# Replacements in an antibody Fv against a Cellvibrionales ubiquinone-binding protein

Target ubiquinone-binding protein: MTTSINRTALLSYSSQQMFNIVNDILSYPDYMDNCVGSEILKQNESSMVARLDLKKGFLQHSFTTHNTLQEPERIIMALEKGPFDKFKGEWVFKELDKNSCKVSLDLEFEFSSFAIGLASNQLFTSVANNLVDALTARAREVYG

Starting antibody Fv: VH: QVQLVQSGAEVKKPGSSVKVSCKASGYTFTLYKDHWVRQAPGQGLEWMGWITPSYGNTQYNEKFKGRVTITADKSTSTAYMELSSLRSEDTAVYYCARLTSYDDYWGQGTTVTVSS VL: DIQMTQSPSSLSASVGDRVTITCKASQNVGDALAWYQQKPGKAPKSLISSYPDRASGVPSRFSGSGSGTDFTLTISSLQPEDFATYFCQQNFGNIRTFGQGTKVEIK

The predicted pose of the binder on its target:
């Protein structure tokens, strides 16, 4: 079963500011519910390979994405490794004026087996649905 | 070229504290966790904790929680590990490290000897 | 906390032998696992870093397999320079736990 998440928000932060928040993978465990770990495995100016670790109760999953960085406008996420048959995502930061932007997340995923189960799908769906809100709250904490 | 250069060996008495420095160069210090690992003579590797220099947040091995403090100075690209209430069992080589999937970089190690 | 148990604790083998070292995690660590080589007096060196992928410059005779809780390091044809102690290490949740080590000695 393929799960699709589509979220948008109009924010009083520039596209560059929100790009920086989203791309700060190492800080995710500090504020993102159920994210307990992160690692940058490789990076250069236009790409990043990053692992995220999610946990809720007994459920533990890690996955690694290859992120193509089109700073400050877009981050394209492809699956490198993880418990998915399908995983792809895209962040778009559309500048509205010099101090505001529209942030959009489009995410699509499908777990690789029924053995991973419905509870794991619900965990990832909940995390993904709350991503934009978590990043918005984080931007307020970092930028005021 | 990535380098991690640690402060020199120390001899300490039980009950005191030690603070080991780790100066990083050749990479963007704030992008990577700075890890601390120790190895007692003849023993295996023991992870102590890490710091994320961009935020100053840390995570510690529960064994050392309450005794270990890891800090970072972004302006000098230097991390520090302080271990308090030293015991003879704390005699070990202490390493700082940048641990990633491909390019692990370790400091040269700092020998800390705790003896009365 | 996640415990890592390696097997065996030591082994003796000849040049050219196939060597297998296993590591068991007490909880599912996904692919957050690495293998390290350490020679006496030296800092550890990564062999398998983004599990199961070899670290940069590591010979193809080293390979990793397994997932979740059961992992294996294989050296397909042991060479004289492979004398060392080998550690597995998990880092799920950015907490790192090393196995106790496996010492590989040439017979």
């Amino acid at each position: 079963m393929t799960t699709s998440i589509n979220r948008t928000a109009l924010l009083s932060y520039s596209s560059q500011q929100m790009f920086n928040i989203v791309n700060d993978i190492l800080s995710y465990p500090d504020y993102m519910d159920n994210c307990v770990g992160s690692e940058i495995l490789k990076q250069n100016e236009s790409s990043m390979v990053a692992r995220l670790d999610l946990k809720k109760g007994f459920l533990q999953h890690s996955f690694t994405t290859h992120n193509t960085l089109q700073e400050p406008e877009r981050i394209i996420m492809a699956l490198e490794k993880g418990p998915f048959d399908k995983f792809k995502g895209e962040w778009v930061f559309k500048e509205l004026d010099k101090n505001s932007c529209k942030v959009s997340l489009d995410l699509e995923f499908e777990f690789s087996s029924f053995a991973i189960g419905l509870a794991s799908n619900q965990l990832f769906t909940s995390v993904a649905n709350n991503l934009v809100d978590a990043l918005t709250a984080r931007a307020r904490e970092v930028y005021g | 070229q990535v380098q991690l250069v640690q402060s020199g060996a120390e001899v300490k008495k039980p009950g005191s504290s030690v603070k080991v420095s780790c100066k990083a160069s050749g990479y963007t210090f704030t992008l990577y966790k700075d890890h601390w690992v120790r190895q007692a003579p003849g023993q295996g590797l023991e992870w102590m904790g890490w710091i994320t220099p961009s935020y100053g947040n840390t995570q510690y091995n529960e064994k050392f929680k309450g005794r270990v403090t890891i800090t970072a100075d972004k302006s000098t690209s230097t991390a520090y590990m302080e271990l308090s209430s030293l015991r003879s069992e704390d005699t070990a080589v202490y390493y700082c490290a940048r641990l990633t999937s491909y390019d692990d970089y370790w400091g040269q190690g700092t020998t800390v000897t705790v003896s009365s | 906390d996640i415990q890592m148990t390696q097997s065996p604790s030591s082994l003796s083998a000849s040049v050219g032998d196939r060597v297998t070292i296993t590591c068991k995690a007490s909880q599912n660590v996904g692919d957050a696992l690495a293998w390290y080589q350490q020679k006496p007096g030296k800092a550890p060196k990564s062999l398998i870093s983004s599990y199961p992928d070899r670290a940069s410059g590591v010979p193809s005779r080293f390979s990793g397999s397994g997932s979740g809780t059961d992992f294996t390091l294989t050296i397909s044809s042991l060479q004289p320079e492979d004398f060392a102690t080998y550690f597995c290490q998990q880092n799920f949740g950015n907490i790192r736990t090393f196995g106790q080590g496996t010492k590989v000695e040439i017979k």

The site lay mainly across the target's strands, where hydrophobic Val36, Ile40 and Leu41 mingled with charged Glu39, Arg51, Asp53 and Lys81. Helical residues, including Leu26 and Pro29, also contributed.

Below, antibody residues are marked heavy or light, and unmarked residues belong to the target. Numbering is sequential along each chain. All structures and outcomes were computed predictions, untested by experiment. Each variant was built on and compared with the reference, the best design so far.

## Heavy Y55N and light F92I

In the starting design, heavy Tyr55 (CDR-H2) hydrogen-bonded to Asp24, and light Phe92 (CDR-L3) lay against Val36, Asp53, Gln60, His61 and Ser62. As a result of heavy Y55N and light F92I, predicted affinity decreased sharply. No reliable binding pose emerged, and losing either ring could have been responsible.

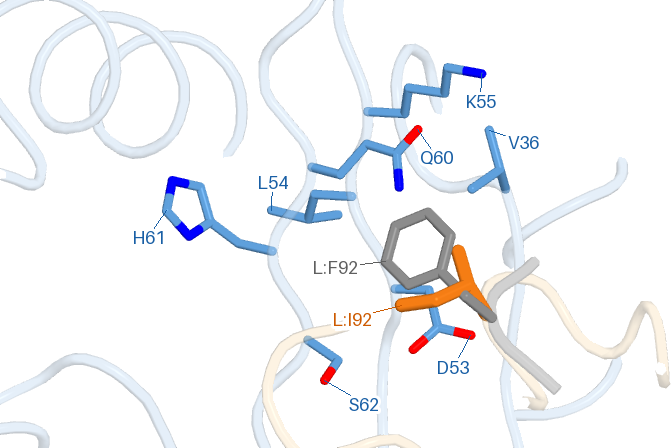
Light F92I is overlaid on the reference pose, old side chain gray and new orange, with target residues including Val36, Asp53 and Gln60 blue. Only one of the repeated predictions is pictured each time, with dashes for its possible hydrogen bonds; the description keeps to bonds found in a majority of the models.

## Light V29I

Light Val29 (CDR-L1) only grazed Ser62. Computed against the reference, V29I was positive for binding and was kept. The isoleucine brushed Gln60, and heavy Lys33 gained a salt bridge to Glu39, so the larger side chain may have acted indirectly, by adjusting how the antibody sat.

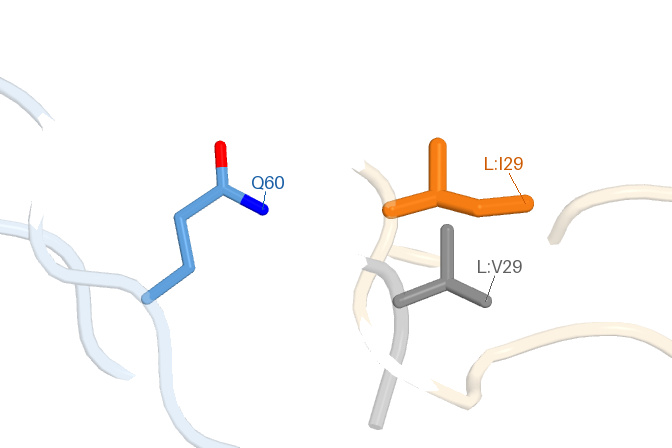
Light V29I is shown beside target Gln60.

## Light G30P and F92V

Light Gly30 (CDR-L1) skimmed Gln60, while light Phe92 now covered Val36, Asp53, Lys55 and Gln60. Set against the reference, the G30P and F92V variant was far inferior in predicted binding. It could not be placed confidently. Proline may have strained the loop, or valine covered too little surface.

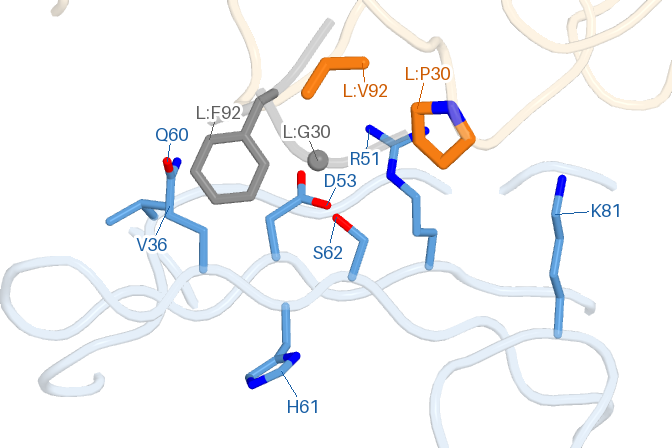
Light F92V and G30P appear with target residues including Val36, Asp53 and Gln60.

## Light G30H and Y51M

Light Gly30 scarcely reached Gln60, whereas light Tyr51 (CDR-L2) rested on Leu41, Val49, Thr64 and Glu80. What G30H and Y51M did was greatly reduce predicted binding. The pose was uncertain, so crowding by histidine and loss of the tyrosine's broad face both remained possible causes.

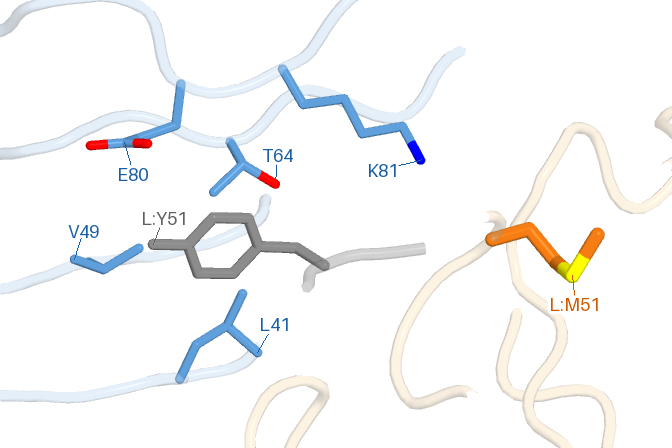
Light Y51M is overlaid on the reference pose near target Leu41, Val49, Thr64, Glu80 and Lys81.

## Heavy L99M and light F92H

Heavy Leu99 (CDR-H3) grazed Glu39, and light Phe92 occupied its patch around Val36. With heavy L99M and light F92H, predicted affinity fell steeply. No dependable pose resulted. Suspicion fell on the smaller, more polar histidine, since the leucine had touched so little.

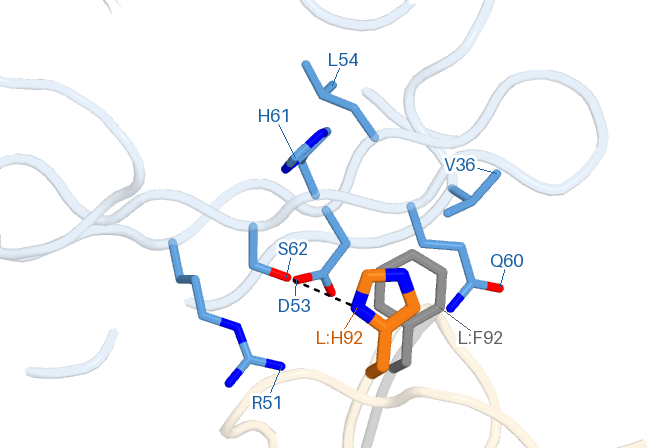
Light F92H is shown among target residues including Val36, Asp53 and Gln60.

## Heavy Y102A and light N91G

Heavy Tyr102 (CDR-H3) leaned on Lys42, and light Asn91 (CDR-L3) hydrogen-bonded to Arg51 through backbone and side chain. The computed outcome of heavy Y102A with light N91G was strongly negative for binding. The complex lacked a trustworthy pose. Both replacements removed contacting atoms, and glycine may also have loosened its loop.

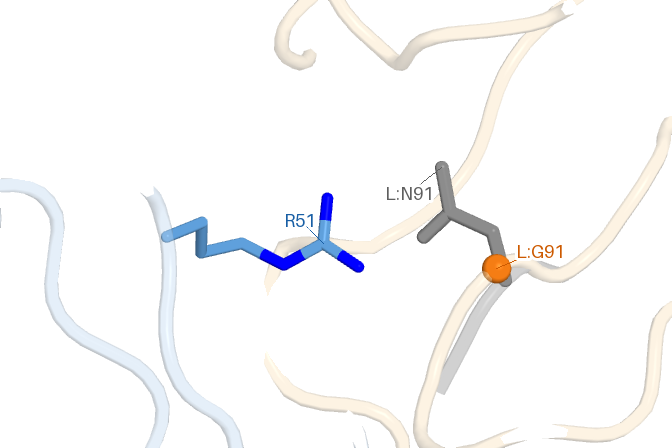
Light N91G appears beside target Arg51.

## Heavy K33R and light A32Q

Heavy Lys33 (CDR-H1) paired with Glu39 and bonded to the Ser38 backbone, while light Ala32 (CDR-L1) hardly met Arg51. The heavy K33R and light A32Q variant proved far superior in predicted binding and became the reference.

Arginine kept the lysine's interactions and added packing and a backbone hydrogen bond at Leu26, plausibly because its broad guanidinium group donates in several directions. Glutamine bonded to Arg51 and lay against it and Ser62, although light Asn91 lost its side-chain bond to Arg51. Either replacement, or both, could have supplied the gain.

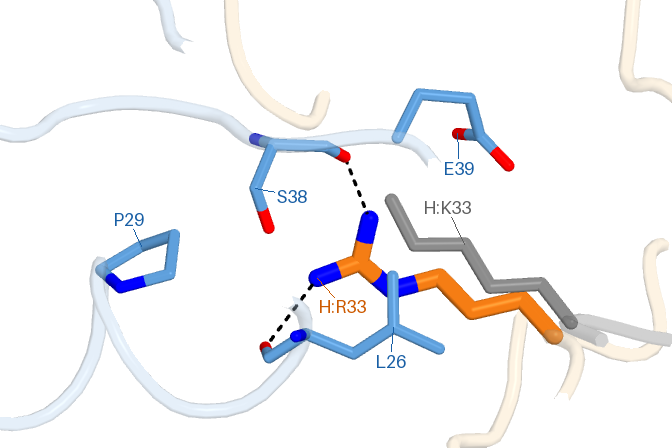
Heavy K33R is shown with target Leu26, Pro29, Ser38 and Glu39.

## Heavy R33K and light F92L

Heavy Arg33 engaged Leu26, Ser38 and Glu39, and light Phe92 spanned Val36, Asp53, Lys55 and Gln60. Together, heavy R33K and light F92L cut predicted binding severely. Lysine retained only the Ser38 backbone bond, and leucine reached only Asp53 and Gln60. Preserving charge and hydrophobicity was apparently insufficient without the matching shapes.

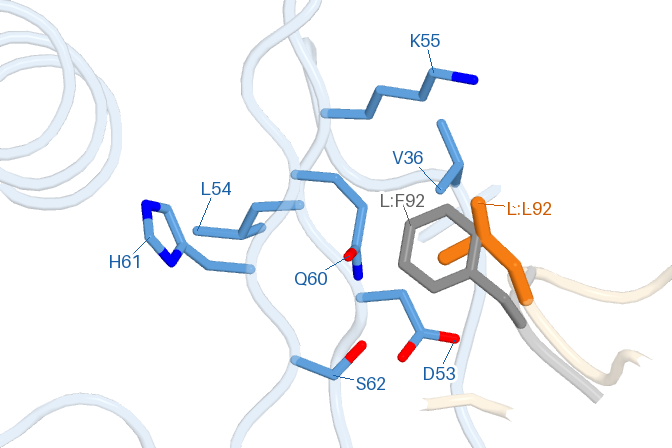
Light F92L appears with target residues including Val36, Asp53, Lys55 and Gln60.

## Heavy Y102L and light D31H

Heavy Tyr102 rested on Leu41 and Lys42, and light Asp31 (CDR-L1) formed a salt bridge with Lys81. As a result of heavy Y102L and light D31H, predicted affinity decreased greatly. Leucine kept both partners, but histidine made no stable contact, and heavy-chain contacts with Gln43 were lost. The missing charge pair was a likely contributor.

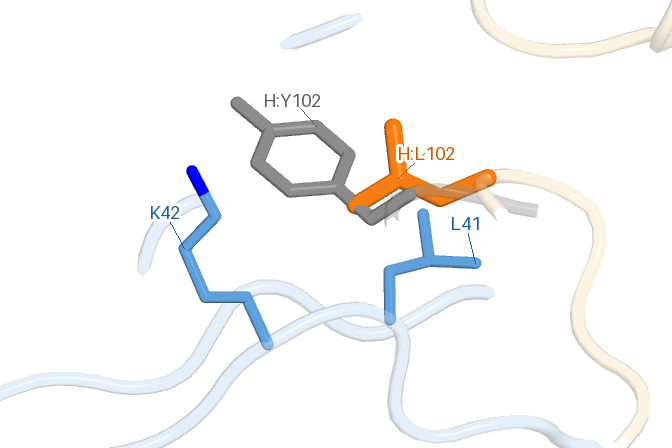
Heavy Y102L is shown beside target Leu41 and Lys42.

## Heavy L99F and light N94H

Heavy Leu99 brushed Glu39, and light Asn94 (CDR-L3) shared a backbone-to-backbone hydrogen bond with Val36. Computed against the reference, heavy L99F with light N94H was negative for binding. Phenylalanine still scarcely met Glu39, histidine traded the Val36 bond for contact with Pro29, and bonds around Gln43 rearranged. The added bulk may have fitted poorly at either position.

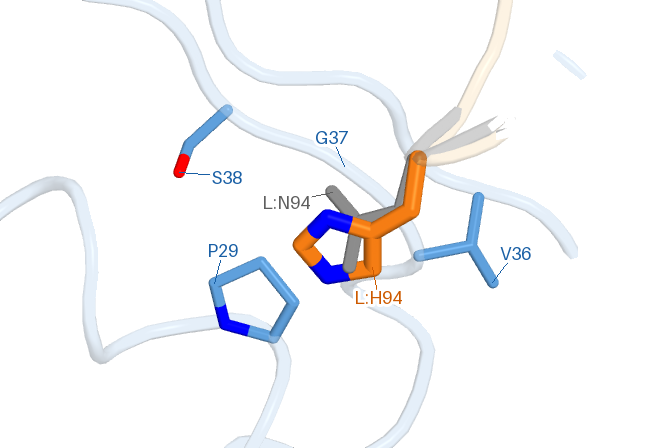
Light N94H appears with target Pro29, Val36, Gly37 and Ser38.

## Heavy T52N and light N94L

Heavy Thr52 (CDR-H2) sat against Leu26, and light Asn94 held its Val36 backbone bond. The heavy T52N and light N94L variant was superior in predicted binding and became the reference.

The new asparagine only skimmed Leu26 and Ser27, while leucine gave up the Val36 bond and settled onto Pro29 and Gly37. Heavy Tyr55 also regained its Asp24 bond. Covering nonpolar surface with leucine was a plausible benefit, though neither replacement was tried alone.

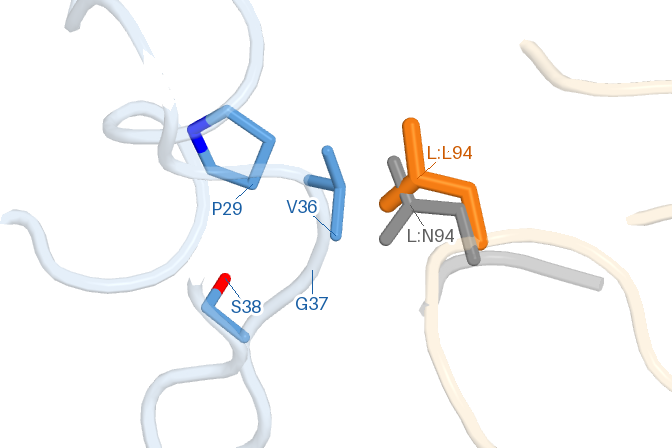
Light N94L is shown with target Pro29, Val36, Gly37 and Ser38.

## Heavy Y32L

Heavy Tyr32 (CDR-H1) lay against Ile40 and Gln43. What Y32L did, basically, was leave predicted binding as it was, so the reference stayed. Leucine kept only the Ile40 contact, suggesting that the ring's contact with Gln43 was dispensable.

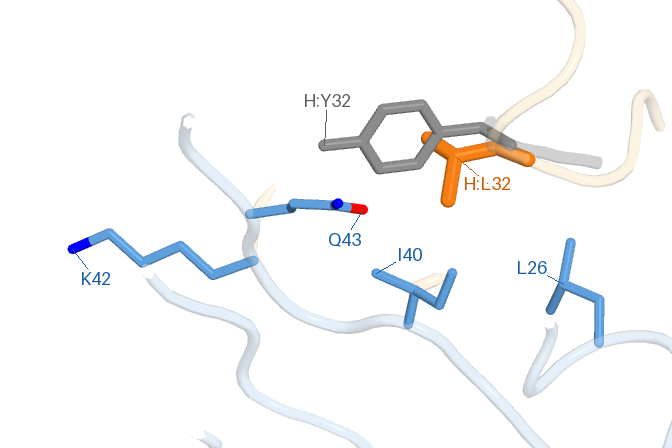
Heavy Y32L appears with target Leu26, Ile40, Lys42 and Gln43.

## Heavy Y32F and Y102A

Heavy Tyr32 touched Ile40 and Gln43, and heavy Tyr102 touched Leu41 and Lys42. After Y32F and Y102A, predicted affinity roughly held, and neither was kept. Phenylalanine still met Ile40, and alanine still met Leu41. This tolerance pointed to light N91G and light D31H as the likelier causes of the earlier losses involving heavy Tyr102, although the reference had since changed.

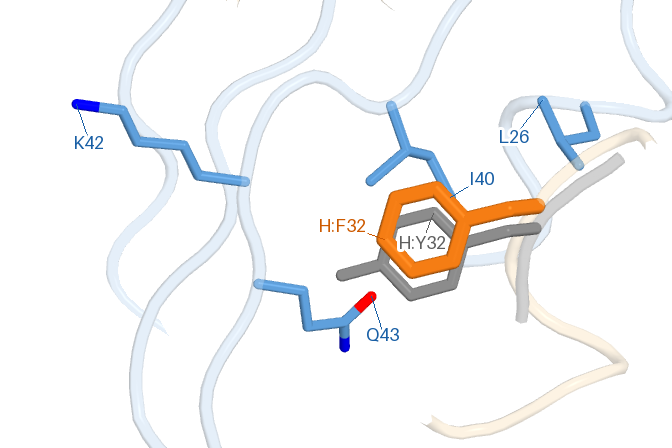
Heavy Y32F is shown with target Leu26, Ile40, Lys42 and Gln43.

## Light G30N and G93L

Light Gly30 grazed Gln60, and the backbone of light Gly93 (CDR-L3) bonded to Asp53. The computed effect of G30N with G93L was negative for binding. Asparagine met Gln60 and bonded to Ser62, and leucine reached Val36. However, the Asp53 bond and light Asp31's salt bridge disappeared, suggesting that the new contacts displaced more valuable ones.

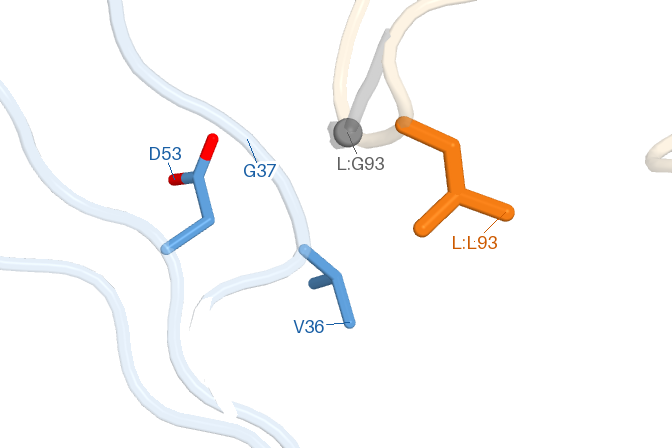
Light G93L appears beside target Val36, Gly37 and Asp53.

## Heavy R33F and light Y51W

Heavy Arg33 bonded to Leu26, Ser38 and Glu39, while light Tyr51 now bonded to Glu80 and lay against it and Lys81. Set against the reference, the heavy R33F and light Y51W variant was far inferior in predicted binding. No convincing pose was found. Phenylalanine could not supply arginine's polar interactions, and tryptophan may have been too bulky.

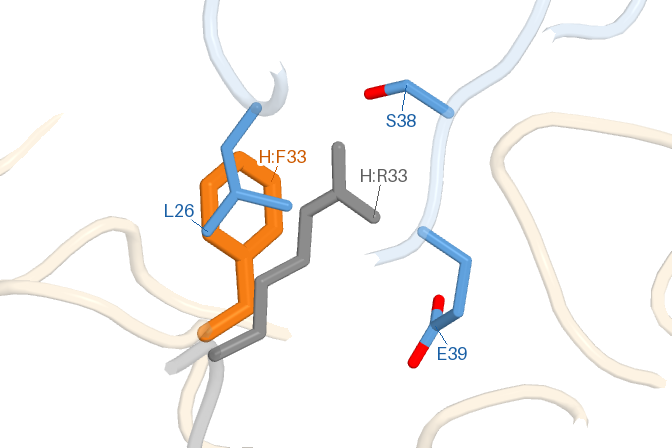
Heavy R33F is overlaid on the reference pose near target Leu26, Ser38 and Glu39.

## Heavy Y32F

Heavy Y32F removed just the hydroxyl from the tyrosine contacting Ile40 and Gln43. It left predicted binding essentially unchanged and was not kept. The ring stayed on Ile40, implying that the hydroxyl contributed little.

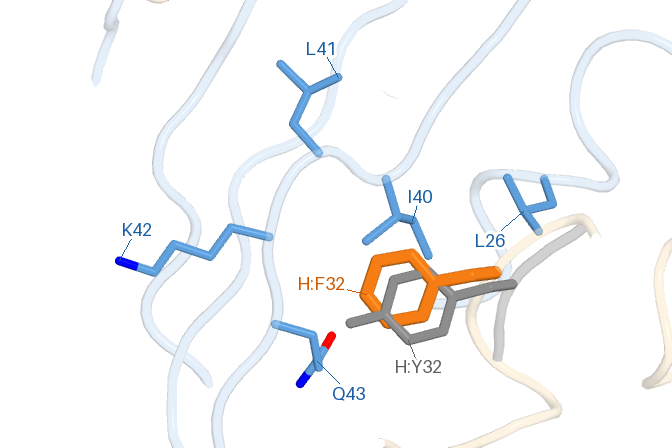
Heavy Y32F appears with target Leu26, Ile40, Leu41, Lys42 and Gln43.

## Heavy Y32N

Heavy Y32N put a small amide in place of the ring against Ile40 and Gln43. Predicted affinity held about level, and the reference stayed. Asparagine merely brushed Leu26 and Ile40, so even hydrophobic packing here seemed optional.

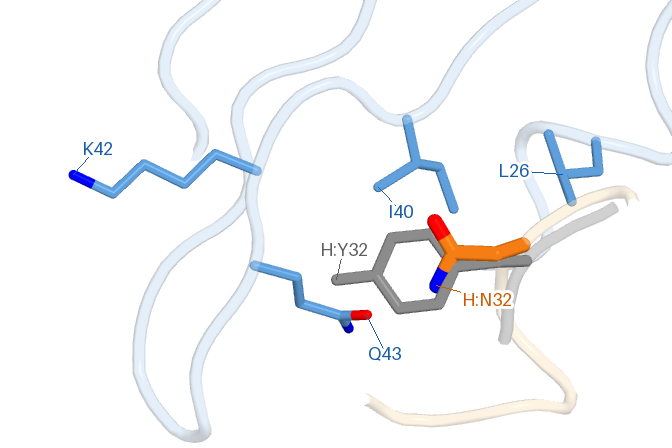
Heavy Y32N is shown with target Leu26, Ile40, Lys42 and Gln43.

## The final design and what the target wanted

The best design carried heavy K33R and T52N with light V29I, A32Q and N94L. It had a confidently modelled interface and was predicted to bind far better than the start.

Final sequence: VH: QVQLVQSGAEVKKPGSSVKVSCKASGYTFTLYRDHWVRQAPGQGLEWMGWINPSYGNTQYNEKFKGRVTITADKSTSTAYMELSSLRSEDTAVYYCARLTSYDDYWGQGTTVTVSS VL: DIQMTQSPSSLSASVGDRVTITCKASQNIGDQLAWYQQKPGKAPKSLISSYPDRASGVPSRFSGSGSGTDFTLTISSLQPEDFATYFCQQNFGLIRTFGQGTKVEIK

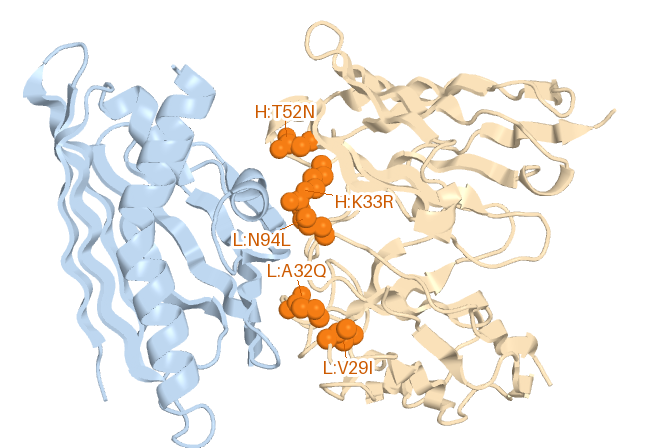
The whole final complex shows the target in pale blue and the antibody in pale orange, with side chains differing from the start as orange spheres.

The predictions favored polar side chains matched to the target's charges: heavy Arg33 at Glu39 and the nearby backbone, light Asp31 at Lys81, and light Gln32 at Arg51. They also favored aromatic light Phe92 over Val36, Asp53 and Gln60, light Tyr51 at Glu80, hydrophobic light Leu94 on Pro29 and Gly37, and light Ile29 at the edge. Among these, only light Ile29 was isolated by a single replacement.

Heavy positions 32 and 102 tolerated smaller side chains despite touching the target. The predictions argued, through paired replacements, against shrinking light Phe92 or light Asn91, replacing heavy Arg33 or light Tyr51, removing light Asp31's charge, or enlarging the glycines at light positions 30 and 93.